Reading mutations in an antibody Fv against a CaMKII association domain

The starting design is an antibody Fv modelled against a calcium/calmodulin-dependent protein kinase II (CaMKII) association-domain protein. Its light chain rests on a target helix, while its heavy chain reaches from that helix to a nearby loop.

Target: MILSETQQIIKIIETFFETGKTKNFAPLREIQLNDSAFSSFSDMPPYDLKDYTTSMVLEELRFVSISDYDYQIKNPKISIFGETAIVAFELQQKGMLVDNKAYTGEYITIQGRATFVLVKKPTWKIVHIHLSKIKE

Starting Fv: VH: QVQLVQSGAEVKKPGASVKVSCKASGYNPRHVSSNWMRQAPGQGLEWMGWIAWNSRKTTYADKFQGRVTFTLDTSISTAYMELSRLRSDDTAVYYCAREFGIFYDLDYWGQGTLVTVSS VL: DVVMTQSPLSLPVTLGQPASISCRSSQSLQHSIGYNFLHWYLQKPGQSPQLLIYLGSLRYSGVPDRFSGSGSGTDFTLKISRVEAEDVGVYYCMQGFEGRLTFGQGTKLEIK

A model of the two together, with the target as the first chain:
């Protein structure tokens, strides 16, 4: 069975967050478009708009810093416009944020919103991510 | 709109103490540390230590251990550095800076506070 | 006690020409996942230091693309492809890998 466009796109979104659980980060570079058009906003510092190279480094470093990471994607809405897709959903993330400098760990729960934009070139790739918090 | 505003210049005599304040605005300090540095006239930057806002844990550079104390007043988002038993070679500009917990860089710095120690 | 050694300590440069600053650490700054906990700062005359490059090679927001960082482990380089008048000041490398920060001695860049 061939996956539908919607199923392909959801699989990519799940792969992104699943790397936080598996700590296998090779998929991050496979599912994101290595292009000057890539940009992202993160729900953890730094909050500035980031290019591809910066995003790949910081995504991996953040996922490494959260032990026992888990996530839940809620109420996803996928809108496909030819070779572009917009995915919006509610997101819960949780785990133990480790601060090696202070020798501390803090259990965190982040409730937020997510928007992913994807383009097909020739397979679907993430070109933009916006993660934000609703509450602390 | 992150801003760190330090207290004004001070002139002290040898043997006295000085307390420099660093007021933070434009961010929630929950996952950050305040770092303190100094720079003697014509010299390079020297790290003095840090204090974590969440845990209040401190680390002092060996050179300052026993003479320096870092404290926080969370009600006014202000960090303090107190250096005791001042000597003439403590004359320097003192800086506070913010550090991201997981990035280990100093992204925002205060304007500096000149402390002059002279008889 | 990580020691950071910069060279040169004085760097006169003709306007529009490239500049290169070396930073060497007494031990590796590389994280087990491959990233380097080495940062570069510029202190312009009369100003506080400002972050230029973090994690060895990432440009901080608003930093012109003529600035680049490279290197790994113990040897790092900051390059300016074309020096401009606003680039004058003292450049510092800094490490924070083991929770105790250490600066290099500084490199004073001047237009000759």
């Amino acid at each position: 069975m061939i996956l539908s466009e919607t199923q392909q796109i959801i699989k990519i979104i799940e792969t992104f967050f699943e790397t936080g659980k598996t700590k296998n980060f090779a998929p991050l570079r496979e599912i994101q478009l290595n292009d000057s058009a890539f940009s992202s906003f993160s729900d953890m510092p730094p909050y500035d708009l980031k290019d591809y190279t910066t995003s790949m480094v910081l995504e991996e470093l953040r996922f490494v810093s959260i032990s026992d990471y888990d996530y839940q994607i809620k109420n996803p809405k996928i809108s496909i416009f030819g070779e572009t897709a917009i995915v919006a959903f509610e997101l819960q993330q949780k785990g133990m944020l480790v601060d090696n400098k202070a020798y501390t760990g803090e259990y965190i729960t982040i409730q937020g919103r997510a928007t992913f934009v994807l383009v097909k070139k020739p397979t679907w790739k993430i070109v933009h991510i916006h993660l934000s918090k609703i509450k602390e | 709109q992150v801003q760190l505003v330090q207290s004004g210049a001070e002139v002290k005599k040898p043997g006295a103490s000085v307390k420099v304040s660093c007021k933070a605005s434009g961010y929630n300090p929950r996952h950050v540390s305040s770092n303190w540095m100094r720079q003697a006239p014509g010299q390079g930057l020297e790290w003095m230590g840090w204090i974590a806002w969440n845990s209040r844990k401190t680390t002092y550079a060996d050179k300052f251990q026993g003479r320096v104390t870092f404290t926080l007043d969370t009600s006014i988002s202000t960090a303090y550095m107190e250096l005791s038993r001042l000597r003439s070679d403590d004359t320097a500009v003192y800086y506070c800076a913010r550090e991201f917990g997981i990035f280990y860089d100093l992204d925002y710095w205060g304007q500096g506070t000149l402390v002059t120690v002279s008889s | 006690d990580v020691v950071m050694t910069q060279s040169p300590l004085s760097l006169p440069v003709t306007l529009g020409q490239p500049a290169s600053i070396s930073c060497r650490s007494s031990q590796s700054l590389q994280h087990s996942i491959g990233y380097n906990f080495l940062h570069w700062y510029l202190q312009k005359p009369g100003q506080s230091p400002q972050l230029l490059i973090y994690l060895g090679s990432l440009r901080y927001s608003g930093v012109p693309d003529r600035f680049s960082g490279s290197g790994s482990g113990t040897d790092f380089t900051l390059k300016i492809s074309r020096v401009e008048a606003e680039d004058v000041g003292v450049y510092y490398c800094m490490q924070g890998f083991e929770g105790r920060l250490t600066f290099g001695q500084g490199t004073k860049l001047e237009i000759k």

Numbering is sequential along each chain. Light-chain Ile33, Tyr35 and Leu58, with heavy-chain Phe103, cover the helix from target Thr54 to Val64. Heavy-chain Trp50, Glu99 and Tyr104 surround target Lys101 in the loop. All structures and binding changes here are computed, and none has been measured.

Each step is compared with the parent, meaning the best design so far. The first mutation, heavy-chain S33R in CDR-H1, is predicted to be deleterious. The serine only grazes target Lys101, and the arginine variant cannot be placed reliably. Extra bulk and positive charge beside that lysine are plausible causes.

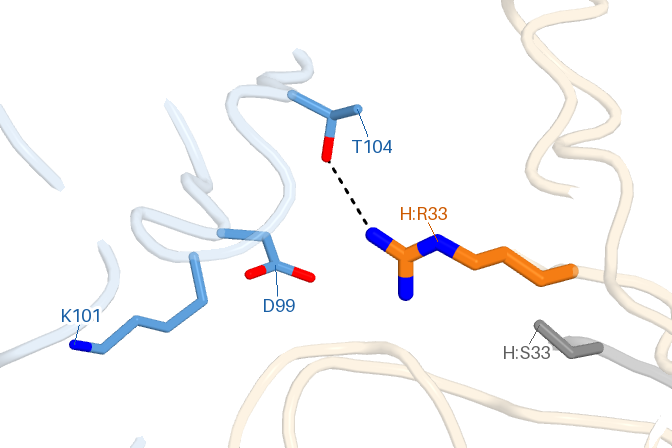
Heavy-chain S33R beside target Asp99, Lys101 and Thr104, with the old side chain gray, the new one orange and target residues blue. Dashes in these pictures mark polar contacts in a single prediction; some don't hold up in repeat predictions, and the text doesn't count them.

Light-chain E98K, in CDR-L3, is superior by the score and becomes the parent. Neither side chain holds a steady target contact, so there is no local explanation. Elsewhere, heavy-chain Arg30 gains a salt bridge to target Glu106 and heavy-chain Asn28 a hydrogen bond to target Glu136, while heavy-chain Phe100 leaves target Pro46. The benefit may be indirect.

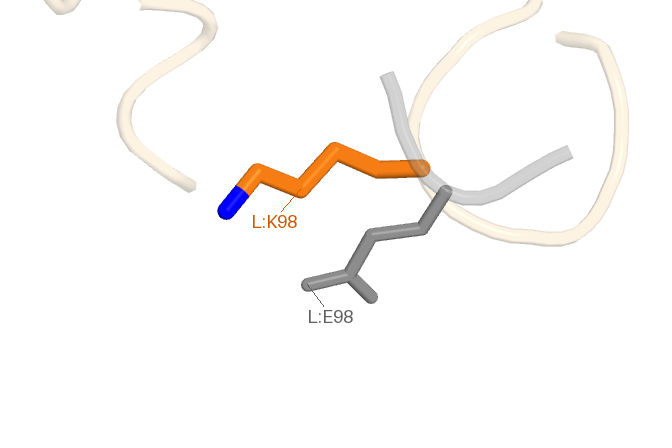
Light-chain E98K, with no target residue near enough to draw.

Next, light-chain L55D in CDR-L2 is predicted to be strongly deleterious. The leucine lies against target Leu61 on the helix, whereas the aspartate variant has no dependable pose. Burying a carboxylate against a hydrocarbon side chain probably costs hydration with no compensating partner.

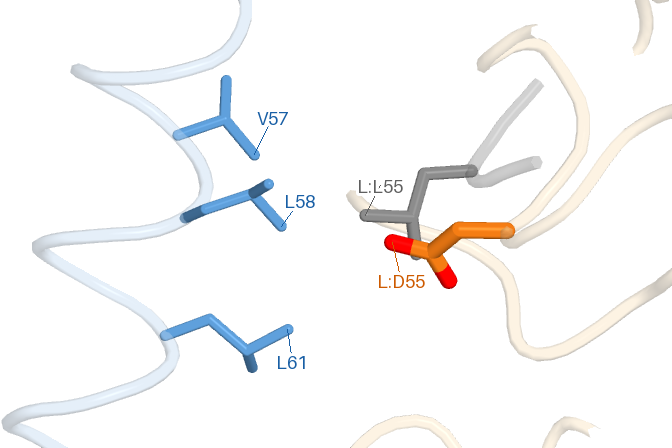
Light-chain L55D near target Val57, Leu58 and Leu61.

Combining heavy-chain W50Q with light-chain Y60L gives a design far inferior by the score. In CDR-H2, the tryptophan covers target Lys101 and Ala102, but glutamine hardly reaches the lysine. Light-chain position 60 has no lasting contact either way. Losing the broad ring is the likelier cause, though the mutations are not tested separately.

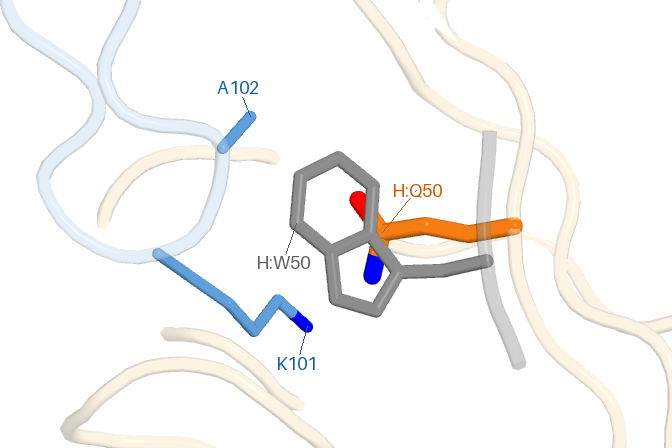
Heavy-chain W50Q beside target Lys101 and Ala102.

Light-chain Y54R and G96R together are predicted to be highly deleterious. The framework tyrosine rests on target Leu58, and the CDR-L3 glycine hydrogen-bonds through its backbone to target Lys101. The variant's placement is uncertain. Either arginine could be responsible, one by putting charge on a hydrophobic patch, the other by crowding and repelling the lysine.

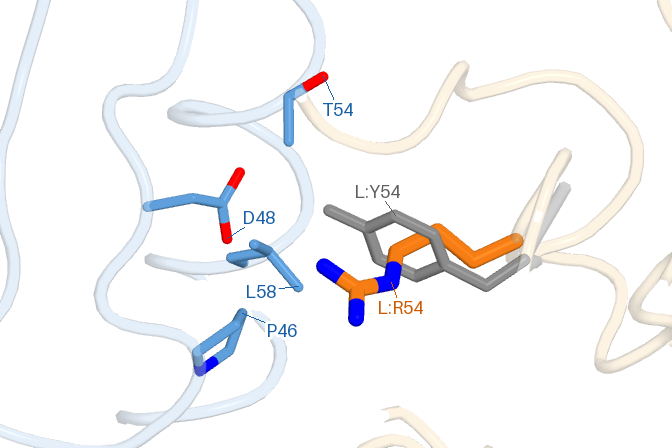
Light-chain Y54R among target Pro46, Asp48, Thr54 and Leu58.

For light-chain Y35I in CDR-L1, the prediction is neutral, and the parent stays. Isoleucine keeps the tyrosine's packing against target Val57 and Leu61 but loses its packing and hydrogen bond with target Glu60. Some heavy-chain contacts with target Glu106 and Glu136 also go. Hydrophobic coverage appears sufficient here in this parent.

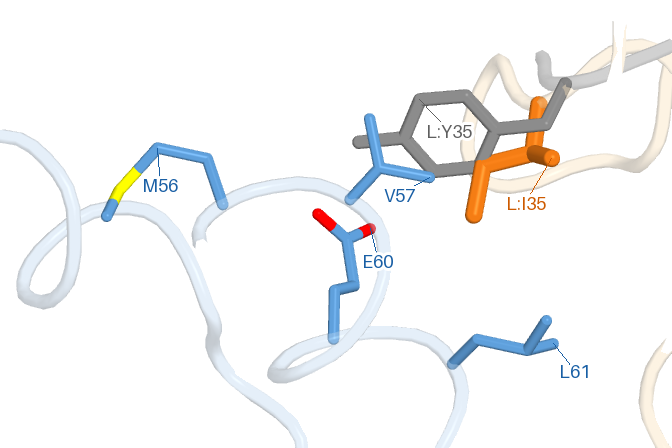
Light-chain Y35I against target Met56, Val57, Glu60 and Leu61.

Heavy-chain F100D with light-chain S61G is predicted to be beneficial, and both are carried forward. The phenylalanine's packing against target Met44 and Pro45 dwindles to a glancing contact with Pro45, and glycine largely gives up the serine's contact with target Asp48. Heavy-chain Arg98 now meets target Pro45, but other contacts disappear, so the contacts do not readily explain the gain.

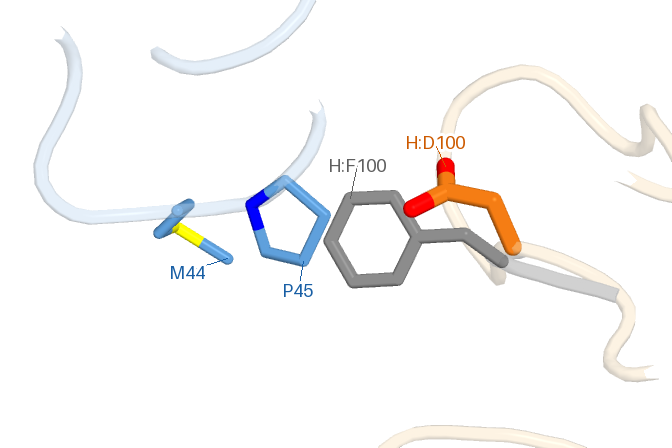
Heavy-chain F100D next to target Met44 and Pro45.

Against this parent, heavy-chain F103A plus light-chain Y35W is far inferior by the score. Alanine loses the phenylalanine's hold on target Leu58 and Leu61. Tryptophan retains only target Val57, dropping the tyrosine's other packing and its hydrogen bonds to target Arg29 and Glu60. Heavy-chain Ile102 also leaves target Ser65 and Leu97. Both mutations thin the coverage of the helix, and either may contribute.

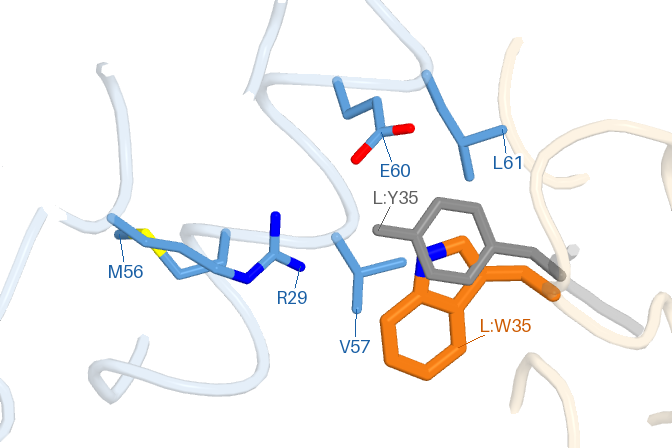
Light-chain Y35W with target Arg29, Val57, Glu60 and Leu61.

A strongly deleterious effect is predicted for light-chain L58Y in CDR-L2. Leucine fits against target Thr54 and Val57, while the tyrosine variant yields no trustworthy pose. The longer, rigid ring may not fit at this end of the helix.

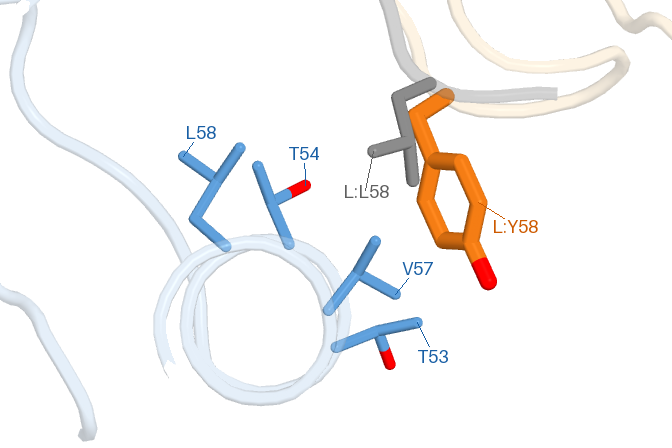
Light-chain L58Y near target Thr53, Thr54, Val57 and Leu58.

Light-chain Y35I returns alongside light-chain G99S, and the pair is inferior by the score. Isoleucine again keeps target Val57 and Leu61, but now forfeits hydrogen bonds to both target Arg29 and Glu60. Light-chain position 99 only brushes target Lys101 with either residue. The tyrosine may matter more in this parent, although the serine and contact shifts elsewhere cloud that reading.

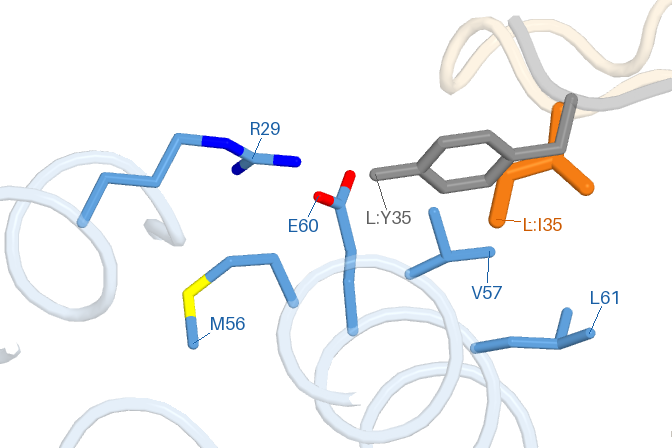
Light-chain Y35I with target Arg29, Val57, Glu60 and Leu61.

Heavy-chain H31R in CDR-H1 is predicted to be neutral and is not kept. Histidine touches target Leu97 and hydrogen-bonds to target Glu106. Arginine keeps the leucine contact, reaches target Ile108 and forms salt bridges with target Glu106 and Glu136. It also approaches target Lys133, and heavy-chain Asn54 loses its bond to target Glu106. Repulsion and that loss may cancel the gains.

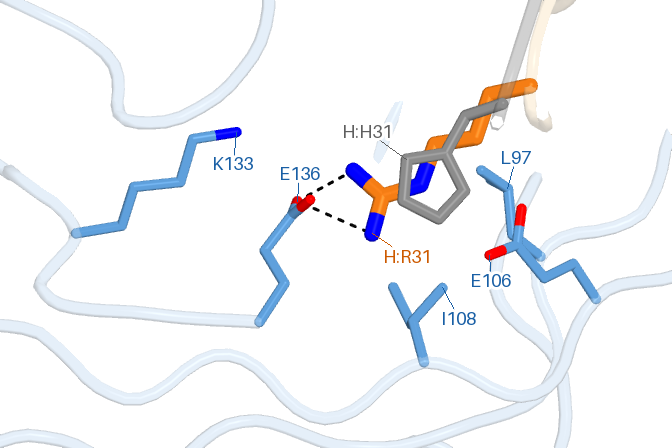
Heavy-chain H31R among target Leu97, Glu106, Ile108, Lys133 and Glu136.

The step pairing heavy-chain G101I with light-chain L101D is superior by the score and supplies the new parent. In CDR-H3, where glycine scarcely meets target Asp99, isoleucine sits against target Leu97 and Asp99. In CDR-L3, a leucine without steady contact becomes an aspartate that salt-bridges target Lys101. Heavy-chain Tyr104 adds hydrogen bonds to the backbone of target Asn100 and Lys101. Both fuller packing and charge pairing could help.

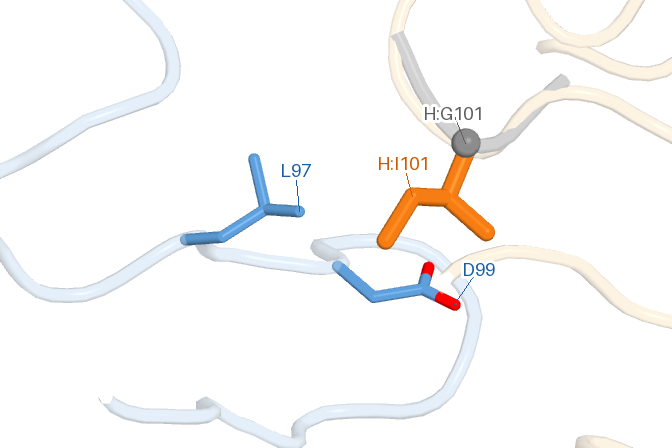
Heavy-chain G101I beside target Leu97 and Asp99.

Light-chain D101K reverses that charge and is predicted to be deleterious, so the aspartate stays. Target Lys101 loses this salt bridge and its bond to the light-chain Gly96 backbone, though it gains a hydrogen bond with heavy-chain Ser33. This supports an acid over a base here, without showing how much of the previous gain comes from the aspartate.

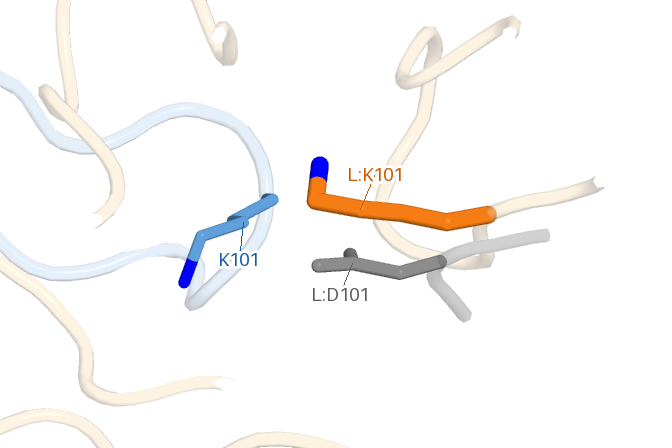
Light-chain D101K beside target Lys101.

With light-chain G61S and G99S, the predicted effect is neutral, and the parent stands. The restored serine regains contact with target Asp48, while light-chain position 99 still only skims target Lys101. Both positions seem to tolerate either small residue, unless opposing effects cancel.

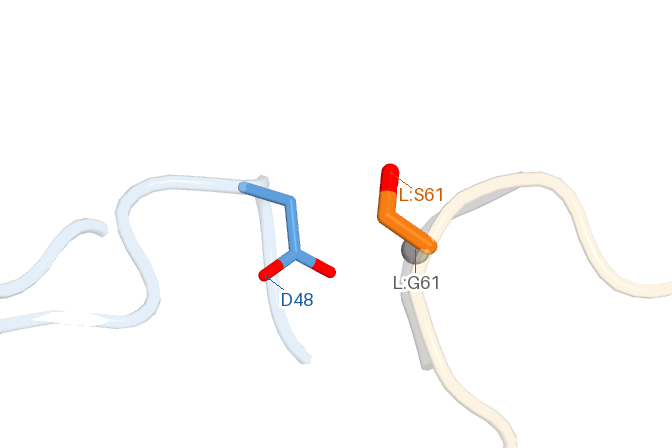
Light-chain G61S next to target Asp48.

The best design overall carries heavy-chain F100D and G101I with light-chain S61G, E98K and L101D. It is far superior to the start by the score, and its interface is predicted with confidence.

Final Fv: VH: QVQLVQSGAEVKKPGASVKVSCKASGYNPRHVSSNWMRQAPGQGLEWMGWIAWNSRKTTYADKFQGRVTFTLDTSISTAYMELSRLRSDDTAVYYCAREDIIFYDLDYWGQGTLVTVSS VL: DVVMTQSPLSLPVTLGQPASISCRSSQSLQHSIGYNFLHWYLQKPGQSPQLLIYLGSLRYGGVPDRFSGSGSGTDFTLKISRVEAEDVGVYYCMQGFKGRDTFGQGTKLEIK

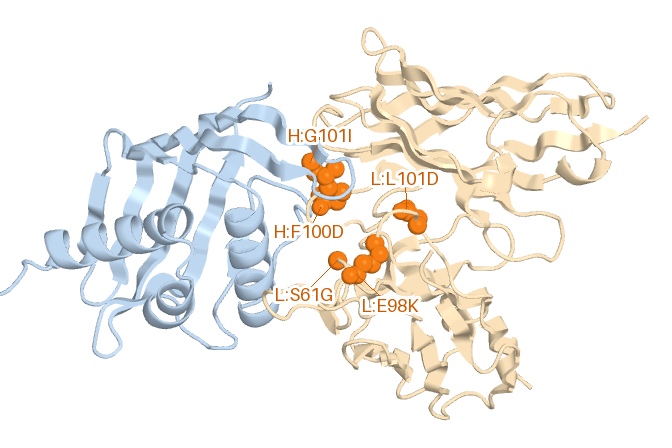
The final complex, with the target pale blue, the binder pale orange and side chains that differ from the start as orange spheres.

The predictions favor close hydrophobic coverage of the target helix around Val57, Leu58 and Leu61. That means aliphatic side chains at light-chain 33, 55 and 58 and heavy-chain 102, with aromatics at light-chain 37 and 54 and heavy-chain 103. Tyrosine is the safest choice at light-chain 35, where it adds hydrogen bonds.

Around target Lys101, they favor the rings of heavy-chain Trp50 and Tyr104 and acids at heavy-chain 99 and light-chain 101, with heavy-chain Ile101 packing nearby. At the edge, heavy-chain Arg30 complements target Glu106. They disfavor positive charge near target Lys101, charge against the helix's leucines, a bulky ring at light-chain 58 and, judging from paired mutations, smaller replacements for heavy-chain Trp50 or Phe103.